# An antibody Fv against a Sphingobium ferredoxin

The starting design is an antibody Fv that sits on a loop-rich face of its target, the ferredoxin subunit of 3-phenylpropionate/trans-cinnamate dioxygenase from an unclassified Sphingobium.

Target sequence: MSYYGSLGSDSDAGGETVRIRVCDAEEVEVGRYRCFSEGKLSFLLCNVKGVVHAIINECTHMKVPLDGGRQFGKDFICPVHGARFDIASGKALAGAAVARLKTFPATIEGGVVVVELPTAAIGRTD

Starting design: VH: QVQLVQSGAEVKKPGASVKVSCKASGYTSRFAVIHWVRQAPGQGLEWMGEIIPGFGIINYNEKFNTRVTMTRDTSTSTVYMELSSLRSEDTAVYYCVLSQLNEEGYTVYYWGQGTTVTVSS VL: DIQLTQSPSFLSASVGDRVTITCSASTSIYSVEWYQQKPGKAPKLLIYTTSNLLSGVPSRFSGSGSGTEFTLTISSLQPEDFATYYCHQYNSYPFTFGQGTKLEIK

Folding the sequences together gives this model.
């Protein structure tokens, strides 16, 4: 069985994070996703049955954007080779064997989607 | 619908290089992948590598990595495969193959007509 | 590299027969493609992602399998089905094909 090497936990913040108010929750409709950027980091917000999840906008098999792929329920399908990932966890499910996608904590607070992003990934340094 | 048209047949001597072109027409995704696959006479199919023209990303089969070069010209929707230091065992039909997702999220493949490359002294 | 081994490598059968071709992978994979190739022509995709018939492919063709074992079945062989059949994987680099199954019709 052929796998890319295991990544450490994508949500394991060994460094500083910042909470970013990204968009109104209504902008990400159930079963749909939208692409956002913060600094140098590009990510997707995916709405799975009313819960919004944040995943990195980069396929782990190839360094290509995931934006252009399809959300199919709880799964995201990469547009290049059809690799399938669990949106909530980033776990690779099917297609080309690839490492887990990075995910970021996301919540809805007062009707706004808030994500927790590593400061290093967005290019912020204090 | 999707059509791939390849350059014409080539006859080469050992040690030379060959460059085969592949022009895509019809509906293609920005994420489409162009693969190169060859078939020696009477033999099976061998994947040589791929290029993602929309991003300029290339993956070679390590068997060919030092001898194969893939390039793109996005303005003409054309990709190229160049094989150097030709040997007689490189005699084959070379196919370009486009892959992209269909509406159901499954990968579907379209084949060019093939380019015959003959390497003989 | 993931090796795909087809069985049989050669098969002779009569019109109307049910034919099954097996593709065995050296490790577990998610899916295979099945191609038909007639002499002098490029391979033609029949089935994608193990079991999905490409539009325009006759319903007598079907595919199934998972893990390491995949099959292509022709339920009632027709004269135009004389060809070589290949399975193909894109689970892992390098992508590979089976060695082929040559089907002759008596």

Every structure and change in binding described here is a computational prediction, not an experimental observation. Numbering is sequential along each chain. Binder residues are marked heavy or light, and all others belong to the target.

Target H81 lies at the heart of the site. Heavy E50 hydrogen-bonds to it, heavy T107 bonds to its backbone, and light F95 rests against it. The heavy chain covers the neighboring surface: heavy F31 lies across P65, D67, G68, P79 and V80, while heavy I52, F55 and N59 together cover M62, P65 and V80. Heavy L101 meets P79, and the backbone of heavy E103 bonds to R70. Light Y93 leans on H61, and light Y30 lies along L93, A94 and G95, bonding to the L93 backbone.

Each step is compared with the parent sequence, meaning the best design up to that point.

1. Heavy V33I, E50Q and N59Q, together with light Y30N, rank far worse than the start. The variant cannot be placed reliably, so only the old contacts offer clues. Heavy E50Q removes the charge from a partner of H81, and light Y30N takes away the ring covering L93 to G95. Either could hurt, but the four mutations cannot be separated.

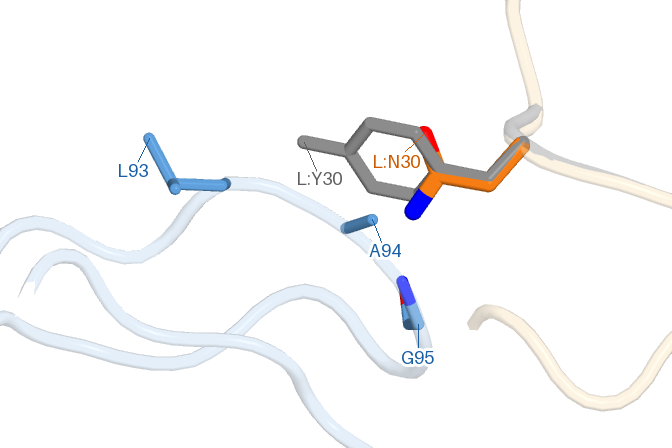
Light Y30N near target L93, A94 and G95, with the variant laid onto the parent's pose (old side chain gray, new one orange, target residues blue). Only one of the repeated predictions is pictured each time, with dashes for its possible hydrogen bonds; the text counts only contacts that most of the models share.

2. Heavy E50Y, I52P and L101Q with light Y90W are predicted to be severely damaging. Again there is no trustworthy pose. Two positions near H81 gain bulk, a proline replaces the side chain covering M62 and V80, and a polar amide replaces the leucine on P79. Crowding and lost hydrophobic contact are both plausible, and the start remains the parent sequence.

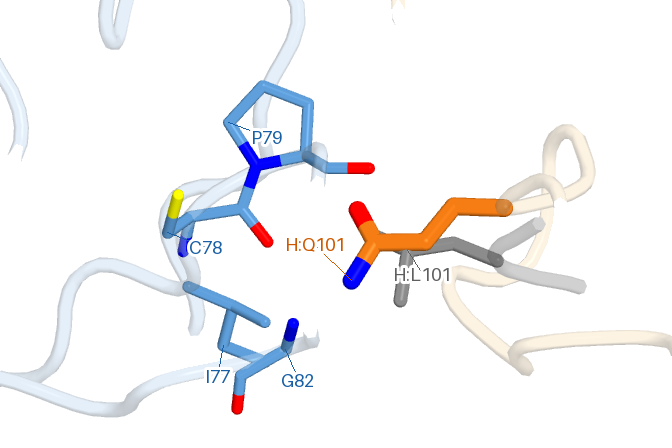
Heavy L101Q near target I77, C78, P79 and G82, with the variant laid onto the parent's pose.

3. Heavy F55Y is predicted to be tolerated, ranking about level with the parent sequence. The ring keeps P65 and adds V64, while heavy F31 loses its own contact with P65. This looks like an even trade across one hydrophobic patch, and the mutation is not kept.

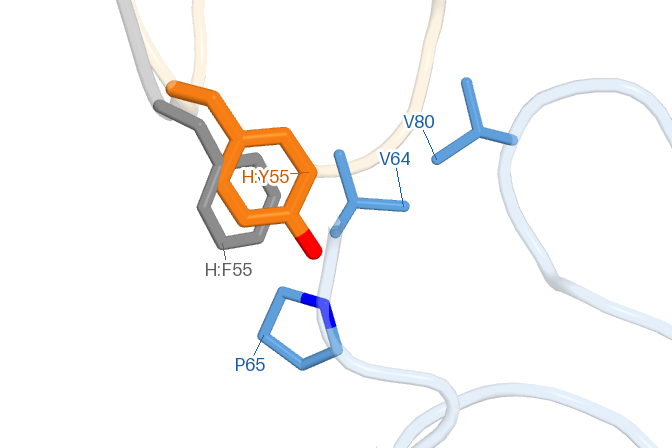
Heavy F55Y beside target V64, P65 and V80.

4. Heavy L101I with light Y93N leaves the ranking essentially unchanged. Isoleucine meets P79 as leucine does, but asparagine only grazes H61, and both heavy T107 and light F95 lose their interactions with H81. The contacts do not explain why these losses cost so little. Neither mutation is carried forward.

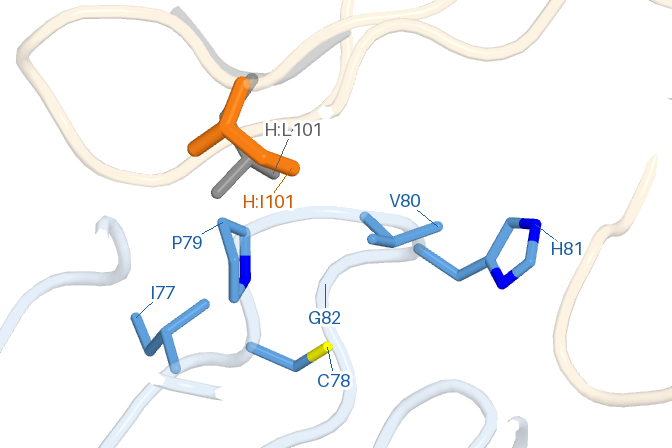
Heavy L101I beside target residues I77 through G82.

5. Light Y30L outperforms the parent sequence in silico and is adopted. Leucine gives up the hydrogen bond to the L93 backbone and the contact with G95, but keeps L93 and A94 and adds A92, A96 and A97. Light S31 now bonds to the G95 backbone, and heavy L101 reaches R70 and I77. This loop is rich in alanine, and a compact aliphatic side chain probably settles among its methyl groups more easily than a broad ring.

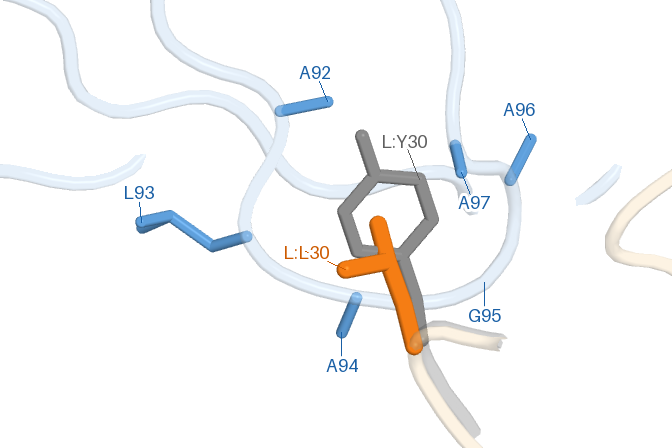
Light Y30L against target residues A92 through A97, with the old binder laid onto the new pose.

6. Heavy T107E combined with the reversion light L30Y is computed to be unfavorable. Glutamate contacts and hydrogen-bonds to H81, which the threonine only brushes in the current parent sequence. The restored tyrosine, however, holds only A94, and heavy L101 loses G69 and R70. Given step 5, the reversion is the likely cost, leaving the glutamate's own effect uncertain. Both are dropped.

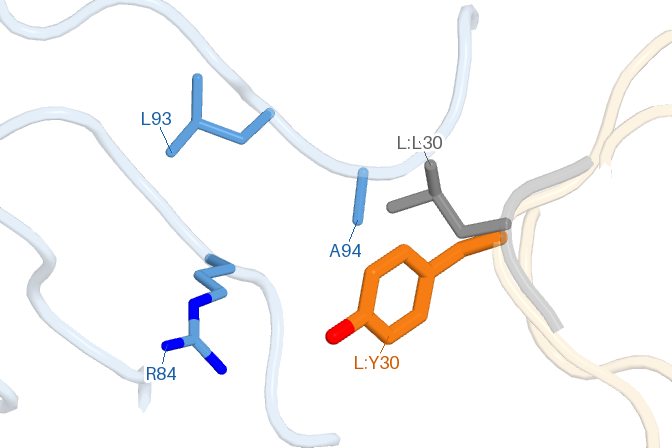
Light L30Y near target R84, L93 and A94, with the old binder laid onto the new pose.

7. Heavy F31Y, I58T and T107L with light S31D are predicted to be advantageous, and all four enter the parent sequence. Heavy Y31 retains much of the old ring's packing and adds hydrogen bonds to D67 and the G68 backbone, as its new hydroxyl would allow. Heavy L107 sits against H81 and G82, where threonine hardly reaches. Light D31 keeps the bond to the G95 backbone and also packs there, while heavy position 58 has no lasting contact before or after. The gains apparently outweigh the loss of light T49's contact with A94 and light Y90's bond to the H81 backbone, though no single mutation can take the credit.

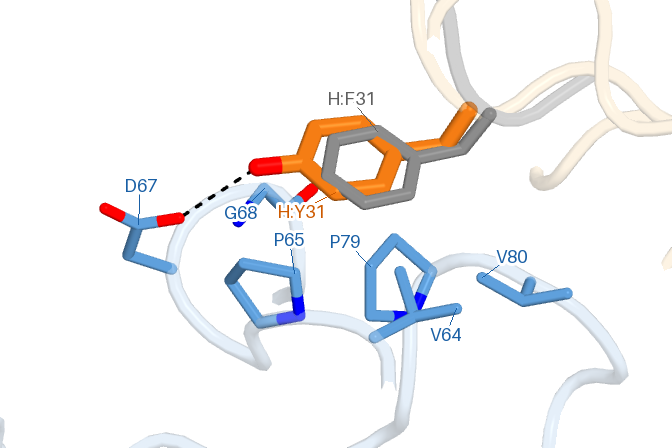
Heavy F31Y among target V64, P65, D67, G68, P79 and V80.

8. With heavy E103P and light Y90M the design ranks better and becomes the parent sequence. Light position 90 exchanges a backbone bond to H61 and contact with G95 for packing against H81 and a backbone-to-backbone bond with A96. Light D31, N91 and Y93 gain A94, G95 and H61 respectively, although light L30 loses A96 and A97 and heavy Y31 loses V80. Heavy P103, like the glutamate, only skims R70 and F72. Flexible methionine may fit better beside H81, or proline may steady the third heavy-chain binding loop; this step cannot distinguish the two.

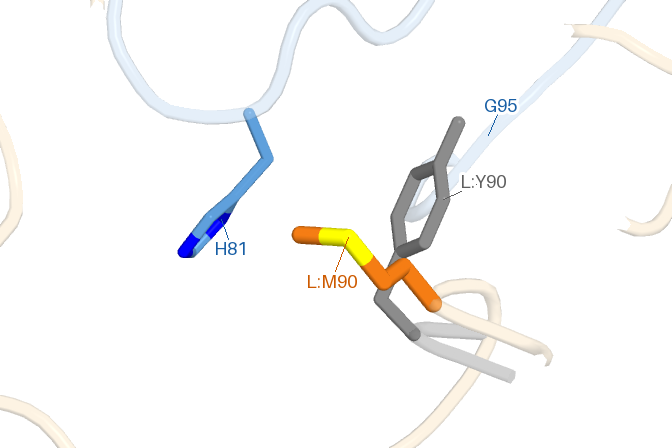
Light Y90M beside target H81 and G95.

9. Heavy P103D and L107G underperform by a wide margin in silico and are discarded. Glycine has no side chain to cover H81 and G82, while aspartate stays at the fringe, near R70. Heavy L101 loses I77, light D31 loses A94, and the bond from light M90 to A96 disappears. New contacts with V80, G82 and R84 do not compensate. Lost packing and a looser binder loop are both reasonable explanations.

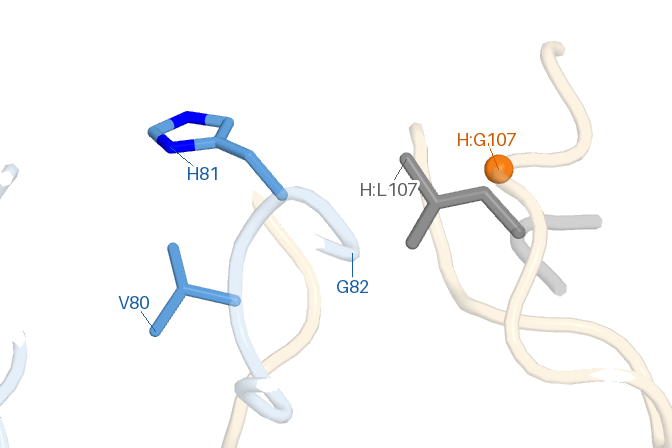
Heavy L107G beside target V80, H81 and G82.

10. The pairing of heavy G105V with light L30F ranks worse, so the parent sequence stands. Valine makes firmer contact with R70 and I77 than glycine does, and phenylalanine trades A92 for L93 while keeping A94. Meanwhile heavy Y31, L101 and L107 lose P65, P79 and G82 respectively. Added bulk may be shifting established contacts, and the result is consistent with light position 30 preferring leucine to a ring.

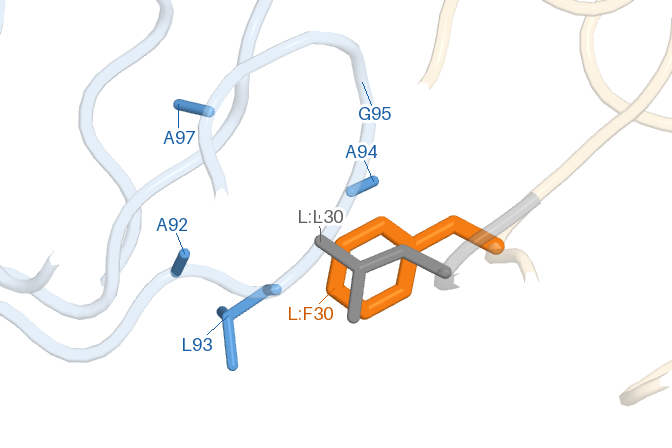
Light L30F against target A92, L93, A94, G95 and A97.

11. Heavy E50G, N59F, S99W and N102G are computed to be strongly unfavorable, and none is kept. The phenylalanine gains packing on M62 and the tryptophan on H81, while heavy position 102 stays peripheral. But heavy E50's hydrogen bond to H81 is gone, and light M90 loses both H81 and A96. Extra aromatic surface seems a poor substitute for that arrangement around the histidine.

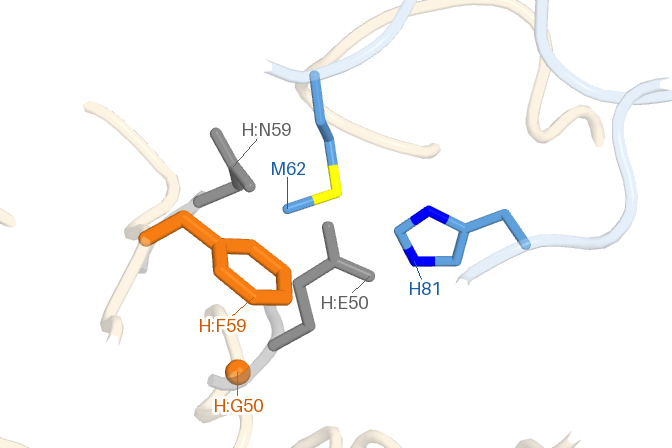
Heavy N59F and E50G beside target M62 and H81.

12. Heavy H35V and L107H with light D31V and M90F rank far worse and are set aside. Heavy H107 actually extends its contacts, spanning P79 to G82 and bonding to the P79 and V80 backbones. However, light V31 lets go of A94 and G95, light F90 only grazes H81 and A96, and heavy V35 loses a marginal touch on H81. The weakened hold of the light chain probably outweighs the local gain.

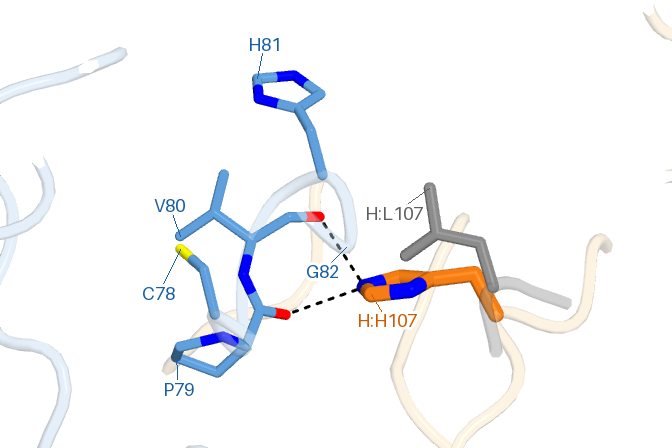
Heavy L107H beside target residues C78 through G82.

13. Heavy Y31D, E104Y and L107F with light Y93K are predicted to be highly damaging, leaving the parent sequence in place. No dependable pose emerges. The mutations remove the rings covering V64, P65, H61 and M62 and enlarge the side chain next to H81. Heavy D31 would also put a negative charge near target D67, though any repulsion is conjecture.

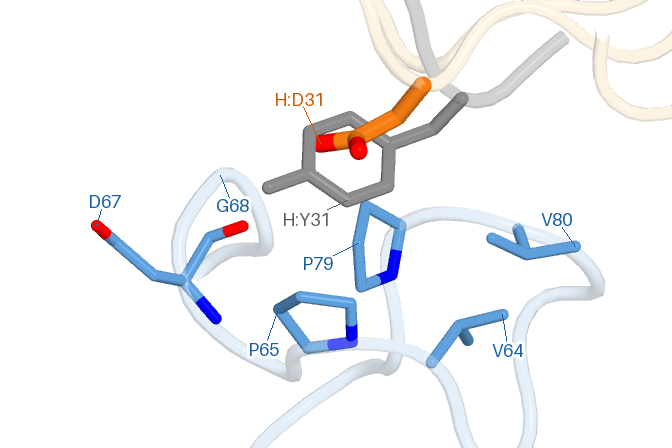
Heavy Y31D near target V64, P65, D67, G68, P79 and V80, with the variant laid onto the parent's pose.

14. On its own, heavy V33S underperforms in silico and is not retained. Valine rests against V80, whereas serine only brushes V80 and H81. Heavy Y31 picks up V80 and light F95 picks up H61, but light D31 loses A94. The simplest reading is that V80 needs a nonpolar partner here.

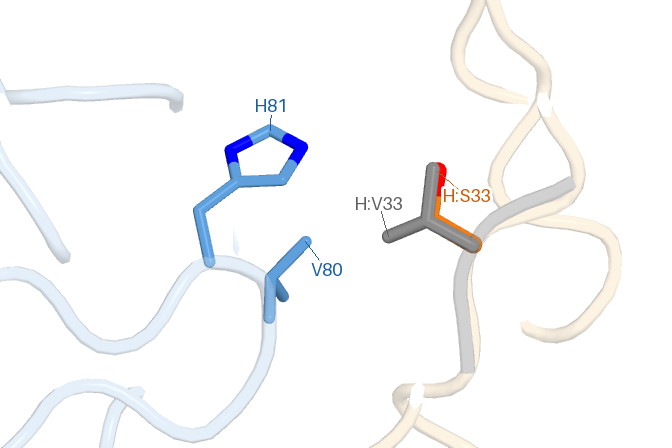
Heavy V33S beside target V80 and H81.

The best design is the one from step 8, carrying heavy F31Y, I58T, E103P and T107L with light Y30L, S31D and Y90M. It ranks far better than the start, and its interface is predicted with moderate confidence.

Final design: VH: QVQLVQSGAEVKKPGASVKVSCKASGYTSRYAVIHWVRQAPGQGLEWMGEIIPGFGITNYNEKFNTRVTMTRDTSTSTVYMELSSLRSEDTAVYYCVLSQLNPEGYLVYYWGQGTTVTVSS VL: DIQLTQSPSFLSASVGDRVTITCSASTSILDVEWYQQKPGKAPKLLIYTTSNLLSGVPSRFSGSGSGTEFTLTISSLQPEDFATYYCHQMNSYPFTFGQGTKLEIK

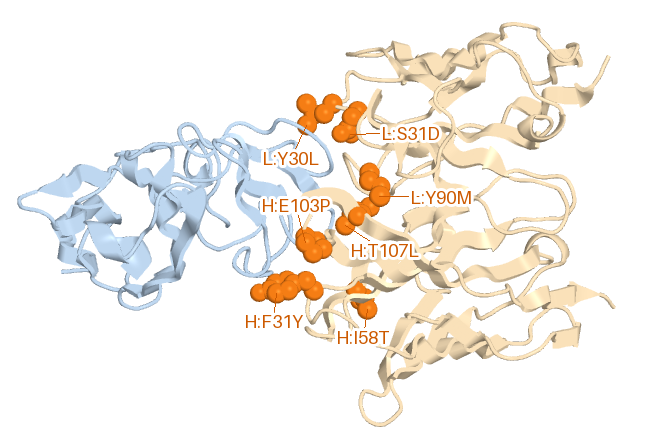
The whole final complex, with the target pale blue, the binder pale orange and side chains that differ from the start as orange spheres.

For this target, the predictions favor surrounding H81 with a hydrogen-bonding glutamate at heavy 50 and nonpolar packing from heavy L107 and light M90 and F95. The alanine-rich loop favors leucine at light 30, with backbone-directed bonds from light D31 and M90. Tyrosine suits heavy 31, where it can cover a hydrophobic patch and bond to D67 and G68. Heavy V33, I52, F55 and L101 and light Y93 supply most of the remaining packing.

Only the preferences for leucine over tyrosine at light 30 and valine over serine at heavy 33 rest on single mutations; the others are inferred from combinations and contacts. With that caution, the predictions argue against rings at light 30, removing heavy E50, replacing hydrophobic contacts with small or charged residues, and gaining contact in one place at the expense of the light chain's hold on A94 to A96.